The target was large ribosomal subunit protein uL22.

Target sequence: MEATAHARFQRYGTRKVAQVLKEIRGKSVLEAERLLPMIPRICSRMISKAVRSAAANLVNQATKAGRPLAPEKVYIKSCWSTMGPMGNMKRMLPAPQGRAYTFKRKVCHLTVVVSDERVMGKRK

Starting nanobody, numbered sequentially rather than by an antibody scheme: EVQLVESGGGLVQPGGSLRLSCAASGRTDFLKTMAWFRQAPGQEREFVAGINLRDGRTLYADSVRGRFTNSRDNSKNTLYLQMNSLRAEDTAVYYCAATFFYPPDDLNDAGLYAYWGQGTLVTVSS

Co-folded model of the target and the binder:
Amino acid sequence: MEATAHARFQRYGTRKVAQVLKEIRGKSVLEAERLLPMIPRICSRMISKAVRSAAANLVNQATKAGRPLAPEKVYIKSCWSTMGPMGNMKRMLPAPQGRAYTFKRKVCHLTVVVSDERVMGKRK
Amino acid sequence: EVQLVESGGGLVQPGGSLRLSCAASGRTDFLKTMAWFRQAPGQEREFVAGINLRDGRTLYADSVRGRFTNSRDNSKNTLYLQMNSLRAEDTAVYYCAATFFYPPDDLNDAGLYAYWGQGTLVTVSS
């Protein structure tokens, strides 16, 4: 049994999000929720919310199926980020030195999949 | 297994009061947050009030602040919603919800709640 949560159109770069995701992939959601506040990345709060949402979805789904699932047995099966639209959009801003700056706004979509089955045999 | 059972709904006149109860049973020792949501016909589910079970901190929707009071008993297994000064727009099915996380910044996101009751109907009508 598995469930999914999404966080779409998040204003974070996919590379920095992916760095946090590798620290929690395969872990239980309870362990991940202990780790995420300790990671010094601004995107960790967004990731924590997605993990909590996926876990809530799975437990709710299991309850409705008549197969109650303990929170301790909820694992992060997979999680990834993808580049969203306008990830390389450029804007021109005036600058005090008489040259224009360009900058990019980074956007990602986060997906978290949780399961009642532990991922086996995986090491970092 | 956690089960949530709401009770106390009914028909009441505008300006009246009702007290809703949500009894939590089963493995409730890991619950961290409980809340009330409501849904009127044709409307999206709306946060009403939430409580952090660790420190007792509560949050109310702006539409009910000052009129509704969220509380719990000493066992922390029953959540109450005292609804005063009821209005017609309070007519809805009221749901109890619970989860095993503390929400980071808000109690009002329904997607963070793992357990839901079946709901109890509150009708405010003359």

All structures and binding outcomes described here were computed, and none was measured in an experiment.

The first variant, F30Y/F100Y, lowered predicted affinity sharply. In the starting binder, F30 in CDR1 rested against target P71, while F100 in CDR3 lay on a hydrophobic patch formed by target A55, V59 and P71. The variant could not be placed reliably on the target. The added hydroxyls may have suited this nonpolar surface poorly, and the starting design was retained.

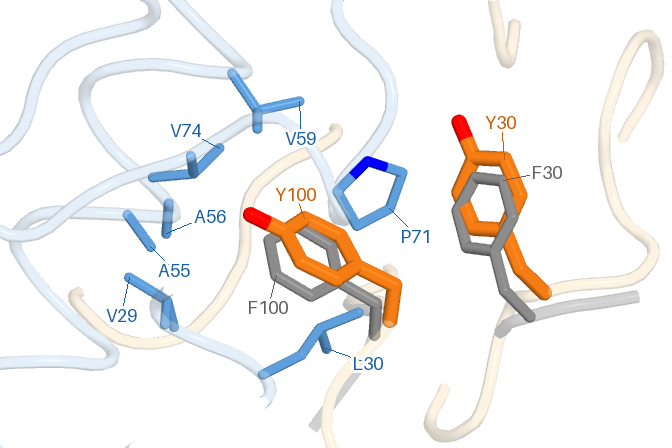
F30Y/F100Y, with old side chains in gray, new ones in orange and target residues, including A55, V59 and P71, in blue. Each close-up shows one of several predicted models, with close polar atoms joined by dashes; the text follows the consensus of the predictions, so the two can differ.

With F30I alone, predicted affinity rose. Isoleucine met target P71 as phenylalanine had, and binder D106 gained a salt bridge with target R52. A smaller aliphatic side chain may have fitted the proline ring more comfortably while keeping the contact nonpolar. This variant became the best design so far.

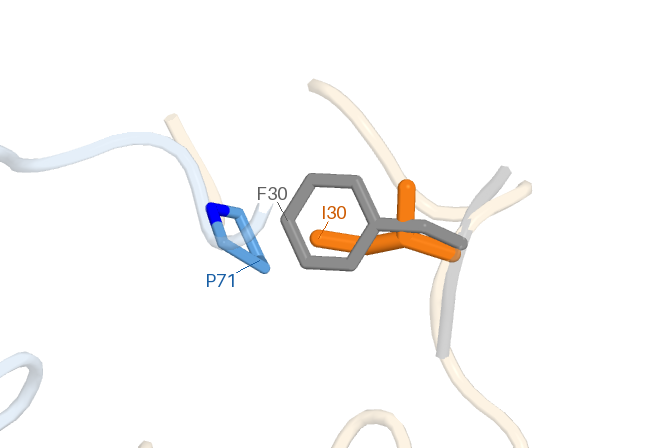
F30I beside target P71.

F100Y, tested by itself on that background, was expected to hurt binding badly. The tyrosine still reached target V59 and P71 but exchanged target A55 for L30. The binder also lost the D106 salt bridge and the backbone hydrogen bond between its A114 and target N60. Making room for a hydroxyl in a hydrophobic patch probably shifted the ring and disturbed CDR3, so F100 stayed.

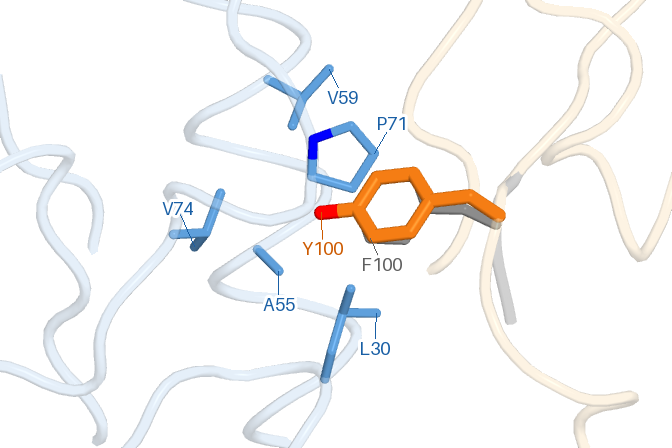
F100Y among target L30, A55, V59, P71 and V74.

A114T caused a large fall in predicted affinity and was discarded. Binder A114, in CDR3, had sat against the helical target residues A56 and V59 while making its backbone hydrogen bond with target N60. Threonine gave no dependable model of the complex, suggesting that a branched side chain was too bulky for so close an approach.

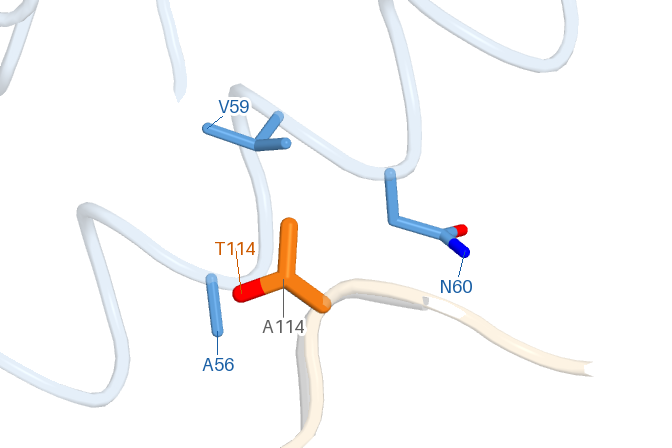
A114T, overlaid on the earlier pose, near target A56, V59 and N60.

Predicted affinity dropped steeply with F101T/G111M/A114L, three mutations in CDR3. Binder F101 had lain against target E33, R52 and A55, and binder G111 had grazed target S53, A56 and N57. The variant removed an aromatic surface and enlarged two small residues facing the helix. No binding arrangement emerged clearly, and the damage could not be assigned to one mutation.

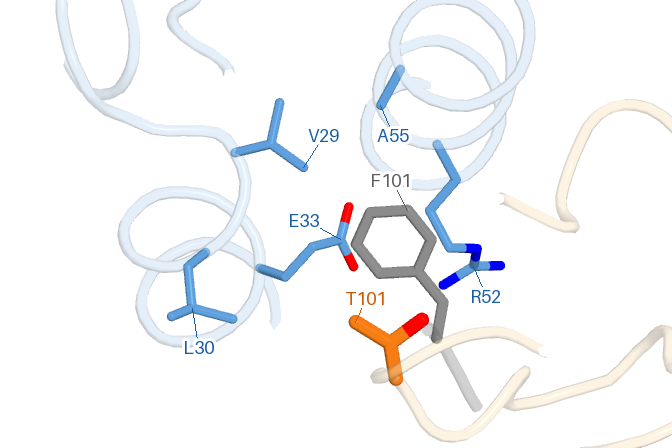
F101T with target V29, L30, E33, R52 and A55.

The combination F101L/G111L/Y115T was expected to weaken binding greatly. Leucine kept binder position 101 hydrophobic but lacked the flat ring, a second leucine added bulk at 111, and threonine replaced the CDR3 tyrosine that had touched target V59. Lost surface or crowding could have been responsible, but the modelled complex was too uncertain to distinguish them.

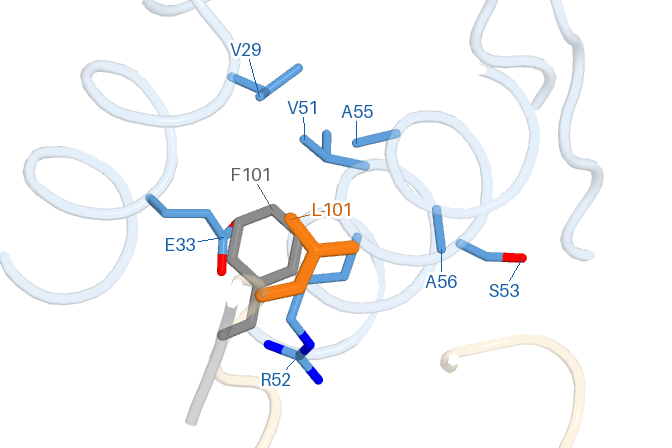
F101L, superimposed on the earlier pose, near target residues including E33, R52 and A55.

For G111D/L112I/Y115E, predicted affinity fell far below that of the best design so far. Binder L112 had leaned on target R52 and S53, and isoleucine moved its branch point closer to the backbone. The other mutations introduced charges at positions that had faced target A56 and V59, plausibly a poor match for those nonpolar groups. Without a trustworthy structure, the cause remained unresolved.

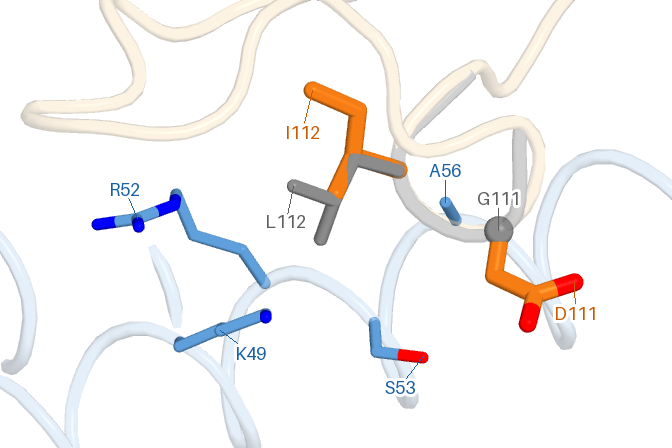
L112I and G111D, laid onto the earlier pose, with target K49, R52, S53 and A56.

I30V/D109S was expected to hurt binding. Valine kept the contact with target P71 and also reached target L30, but serine in CDR3 gave up the salt bridge from binder D109 to target K49. The bridges from binder D105 and D106 to target R45 and R52 disappeared too. Lost charge pairing seemed the likelier cause, although neither mutation was tested alone.

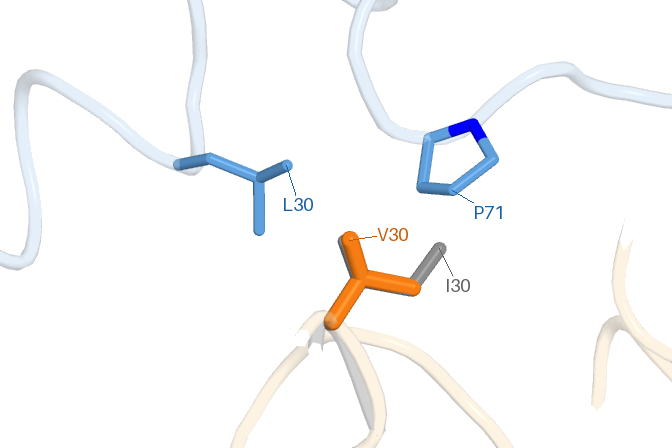
I30V beside target L30 and P71, with the old binder laid onto the new pose.

A114D reduced predicted affinity severely and left the binder without a well-defined position. A carboxylate replaced the methyl group that had nestled against target A56 and V59. As with threonine, extra size was a plausible problem, perhaps compounded by the cost of burying a charge. The best design so far still carried only F30I.

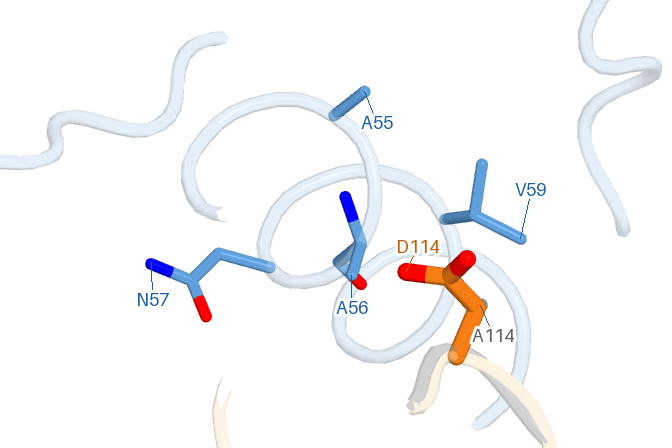
A114D, overlaid on the earlier pose, near target A55, A56, N57 and V59.

D29S/A110G/G111N raised predicted affinity. Binder positions 29 in CDR1 and 110 in CDR3 made no lasting target contact before or after, and N111 only brushed target S53, A56 and N57, as glycine had. Elsewhere, binder F101 reached target L30, while target R52 regained a backbone hydrogen bond with binder Y102 and a contact with binder P104, both seen in the starting design. The binder's D106 salt bridge was lost. The benefit may have come indirectly from a resettling of CDR3, and all three mutations were carried forward.

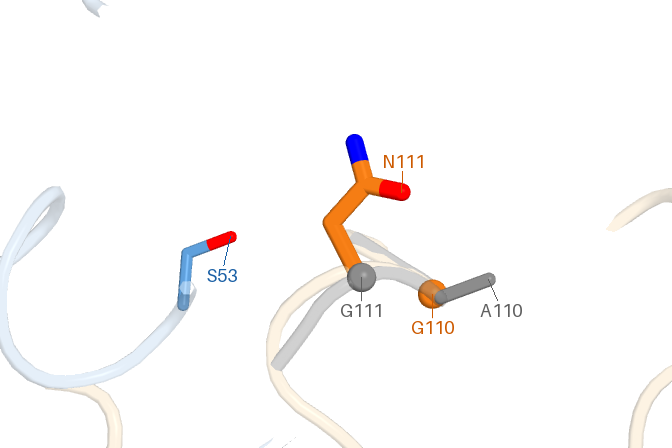
G111N and A110G near target S53.

L31I/T33S/N108D left predicted affinity essentially unchanged and was not adopted. None of these binder positions, two in CDR1 and one in CDR3, engaged the target steadily with either side chain. Binder D106 recovered its bridge to target R52, while the contacts just gained by binder F101, Y102 and P104 were lost, changes that may have offset one another.

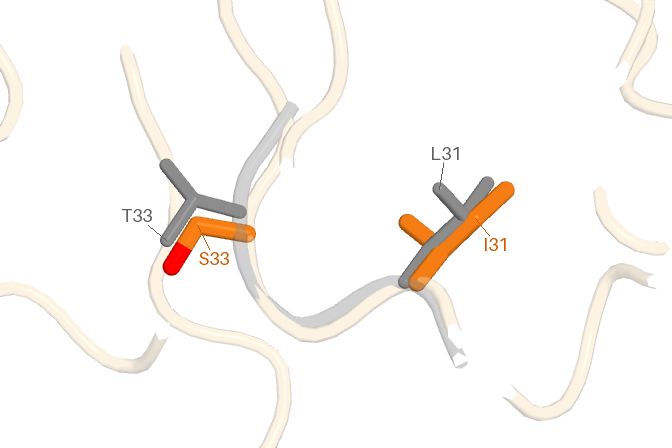
L31I and T33S, with no target residue close enough to be drawn.

A large loss of predicted affinity followed S29D/L112V/A114V. The first mutation merely restored the binder's original, noncontacting aspartate. The others shortened the side chain that had met target R52 and S53 and enlarged the one against target A56 and V59. No reliable complex was obtained. Crowding at binder position 114 would agree with the earlier single mutations, though this variant did not isolate it.

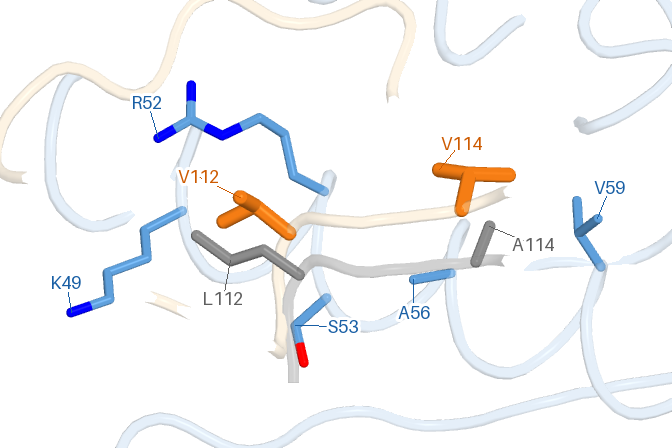
A114V and L112V with target K49, R52, S53, A56 and V59.

Y102E/A114Y was expected to be very damaging to binding. Binder Y102 had formed a backbone hydrogen bond with target R52, which glutamate could in principle preserve, but the variant's placement was too uncertain to tell. A large ring at binder position 114, where even threonine had fared badly, was the stronger suspect. Neither mutation was kept.

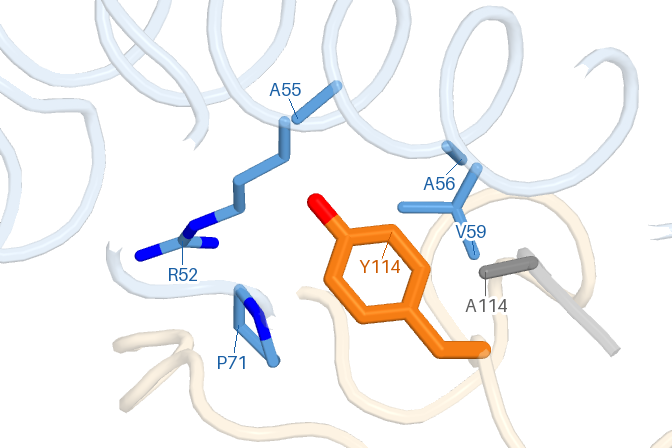
A114Y among target R52, A55, A56, V59 and P71.

D109E made no appreciable difference to predicted affinity. Glutamate preserved the salt bridge with target K49, and binder N111 gained a hydrogen bond to target S53. The flexible lysine could apparently accommodate either acid, suggesting that charge mattered more than length here. The best design so far retained D109.

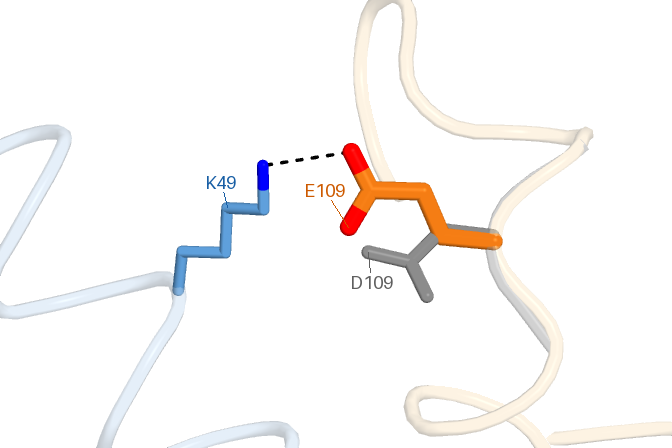
D109E beside target K49.

With R27Q/P104G/Y113A, predicted affinity fell a long way. Glutamine in CDR1 abolished the salt bridge between binder R27 and target E72. In CDR3, glycine only skimmed target R52, where proline had rested, and position 113 remained in marginal contact with target A56. Binder D106 took over target R45 from binder D105 and touched target K49, while binder N111 gained a backbone hydrogen bond with target S53. The missing charge pair or a looser loop may have outweighed these gains, and the variant was dropped.

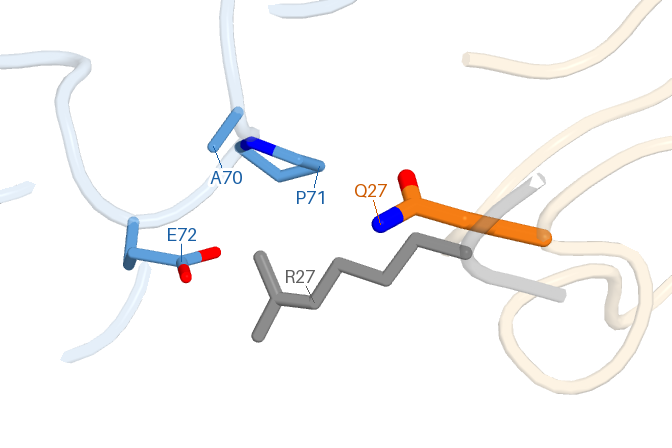
R27Q near target A70, P71 and E72.

P103L/P104D was expected to help binding. Binder P103 had scarcely reached target R52, whereas leucine settled against it, and D104 relinquished the contact that proline had made there. Binder D106 regained its salt bridge with that arginine, although binder F101 lost target V29 and L30 and binder Y102 lost its backbone hydrogen bond. Leucine may have covered the arginine's aliphatic stem while D106 paired with its charged tip. Both CDR3 mutations were kept, their separate effects unknown.

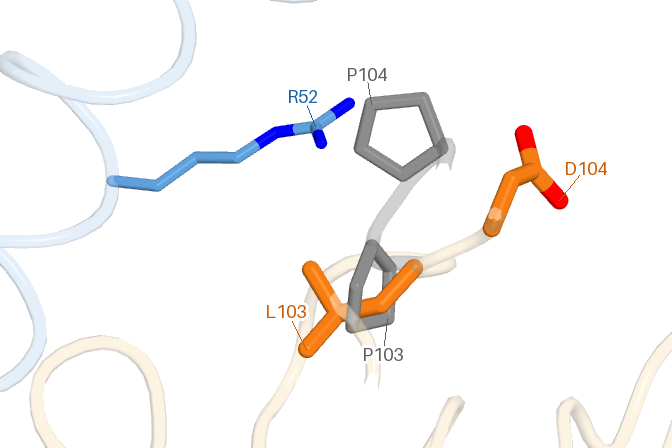
P103L/P104D beside target R52.

The best design overall carried D29S/F30I/P103L/P104D/A110G/G111N. Its predicted affinity was far above that of the starting nanobody, and its interface was modelled with confidence.

Final sequence: EVQLVESGGGLVQPGGSLRLSCAASGRTSILKTMAWFRQAPGQEREFVAGINLRDGRTLYADSVRGRFTNSRDNSKNTLYLQMNSLRAEDTAVYYCAATFFYLDDDLNDGNLYAYWGQGTLVTVSS

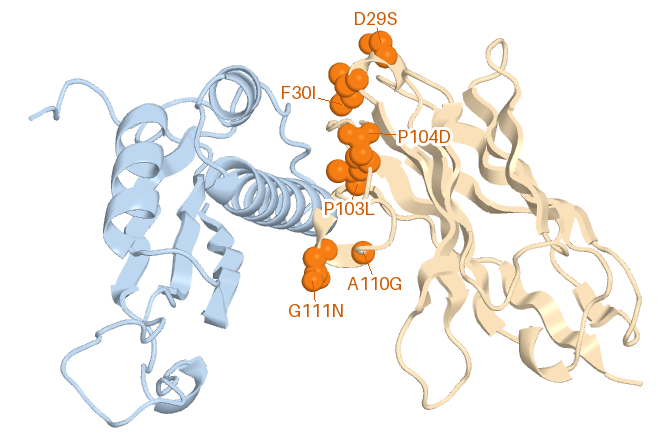
The final complex, with the target in pale blue, the binder in pale orange and side chains that differ from the start as orange spheres.

The predictions favored a binder that covered target A55, A56, V59 and P71 with largely nonpolar groups: isoleucine at 30, phenylalanine rather than tyrosine at 100, alanine at 114 and the ring of Y115. Every variant that enlarged A114 fared far worse. Around target R52, the preferred design placed binder F101, L103 and L112, although these positions were changed only in combinations.

The predictions also favored complementary charges, with binder D105 and D106 facing target R45 and R52, either acid at binder position 109 facing target K49, and binder R27 facing target E72. They argued against adding a hydroxyl at binder position 100 or bulk at 114 and, less directly, against giving up the ring at 101 or the charges at 27 and 109.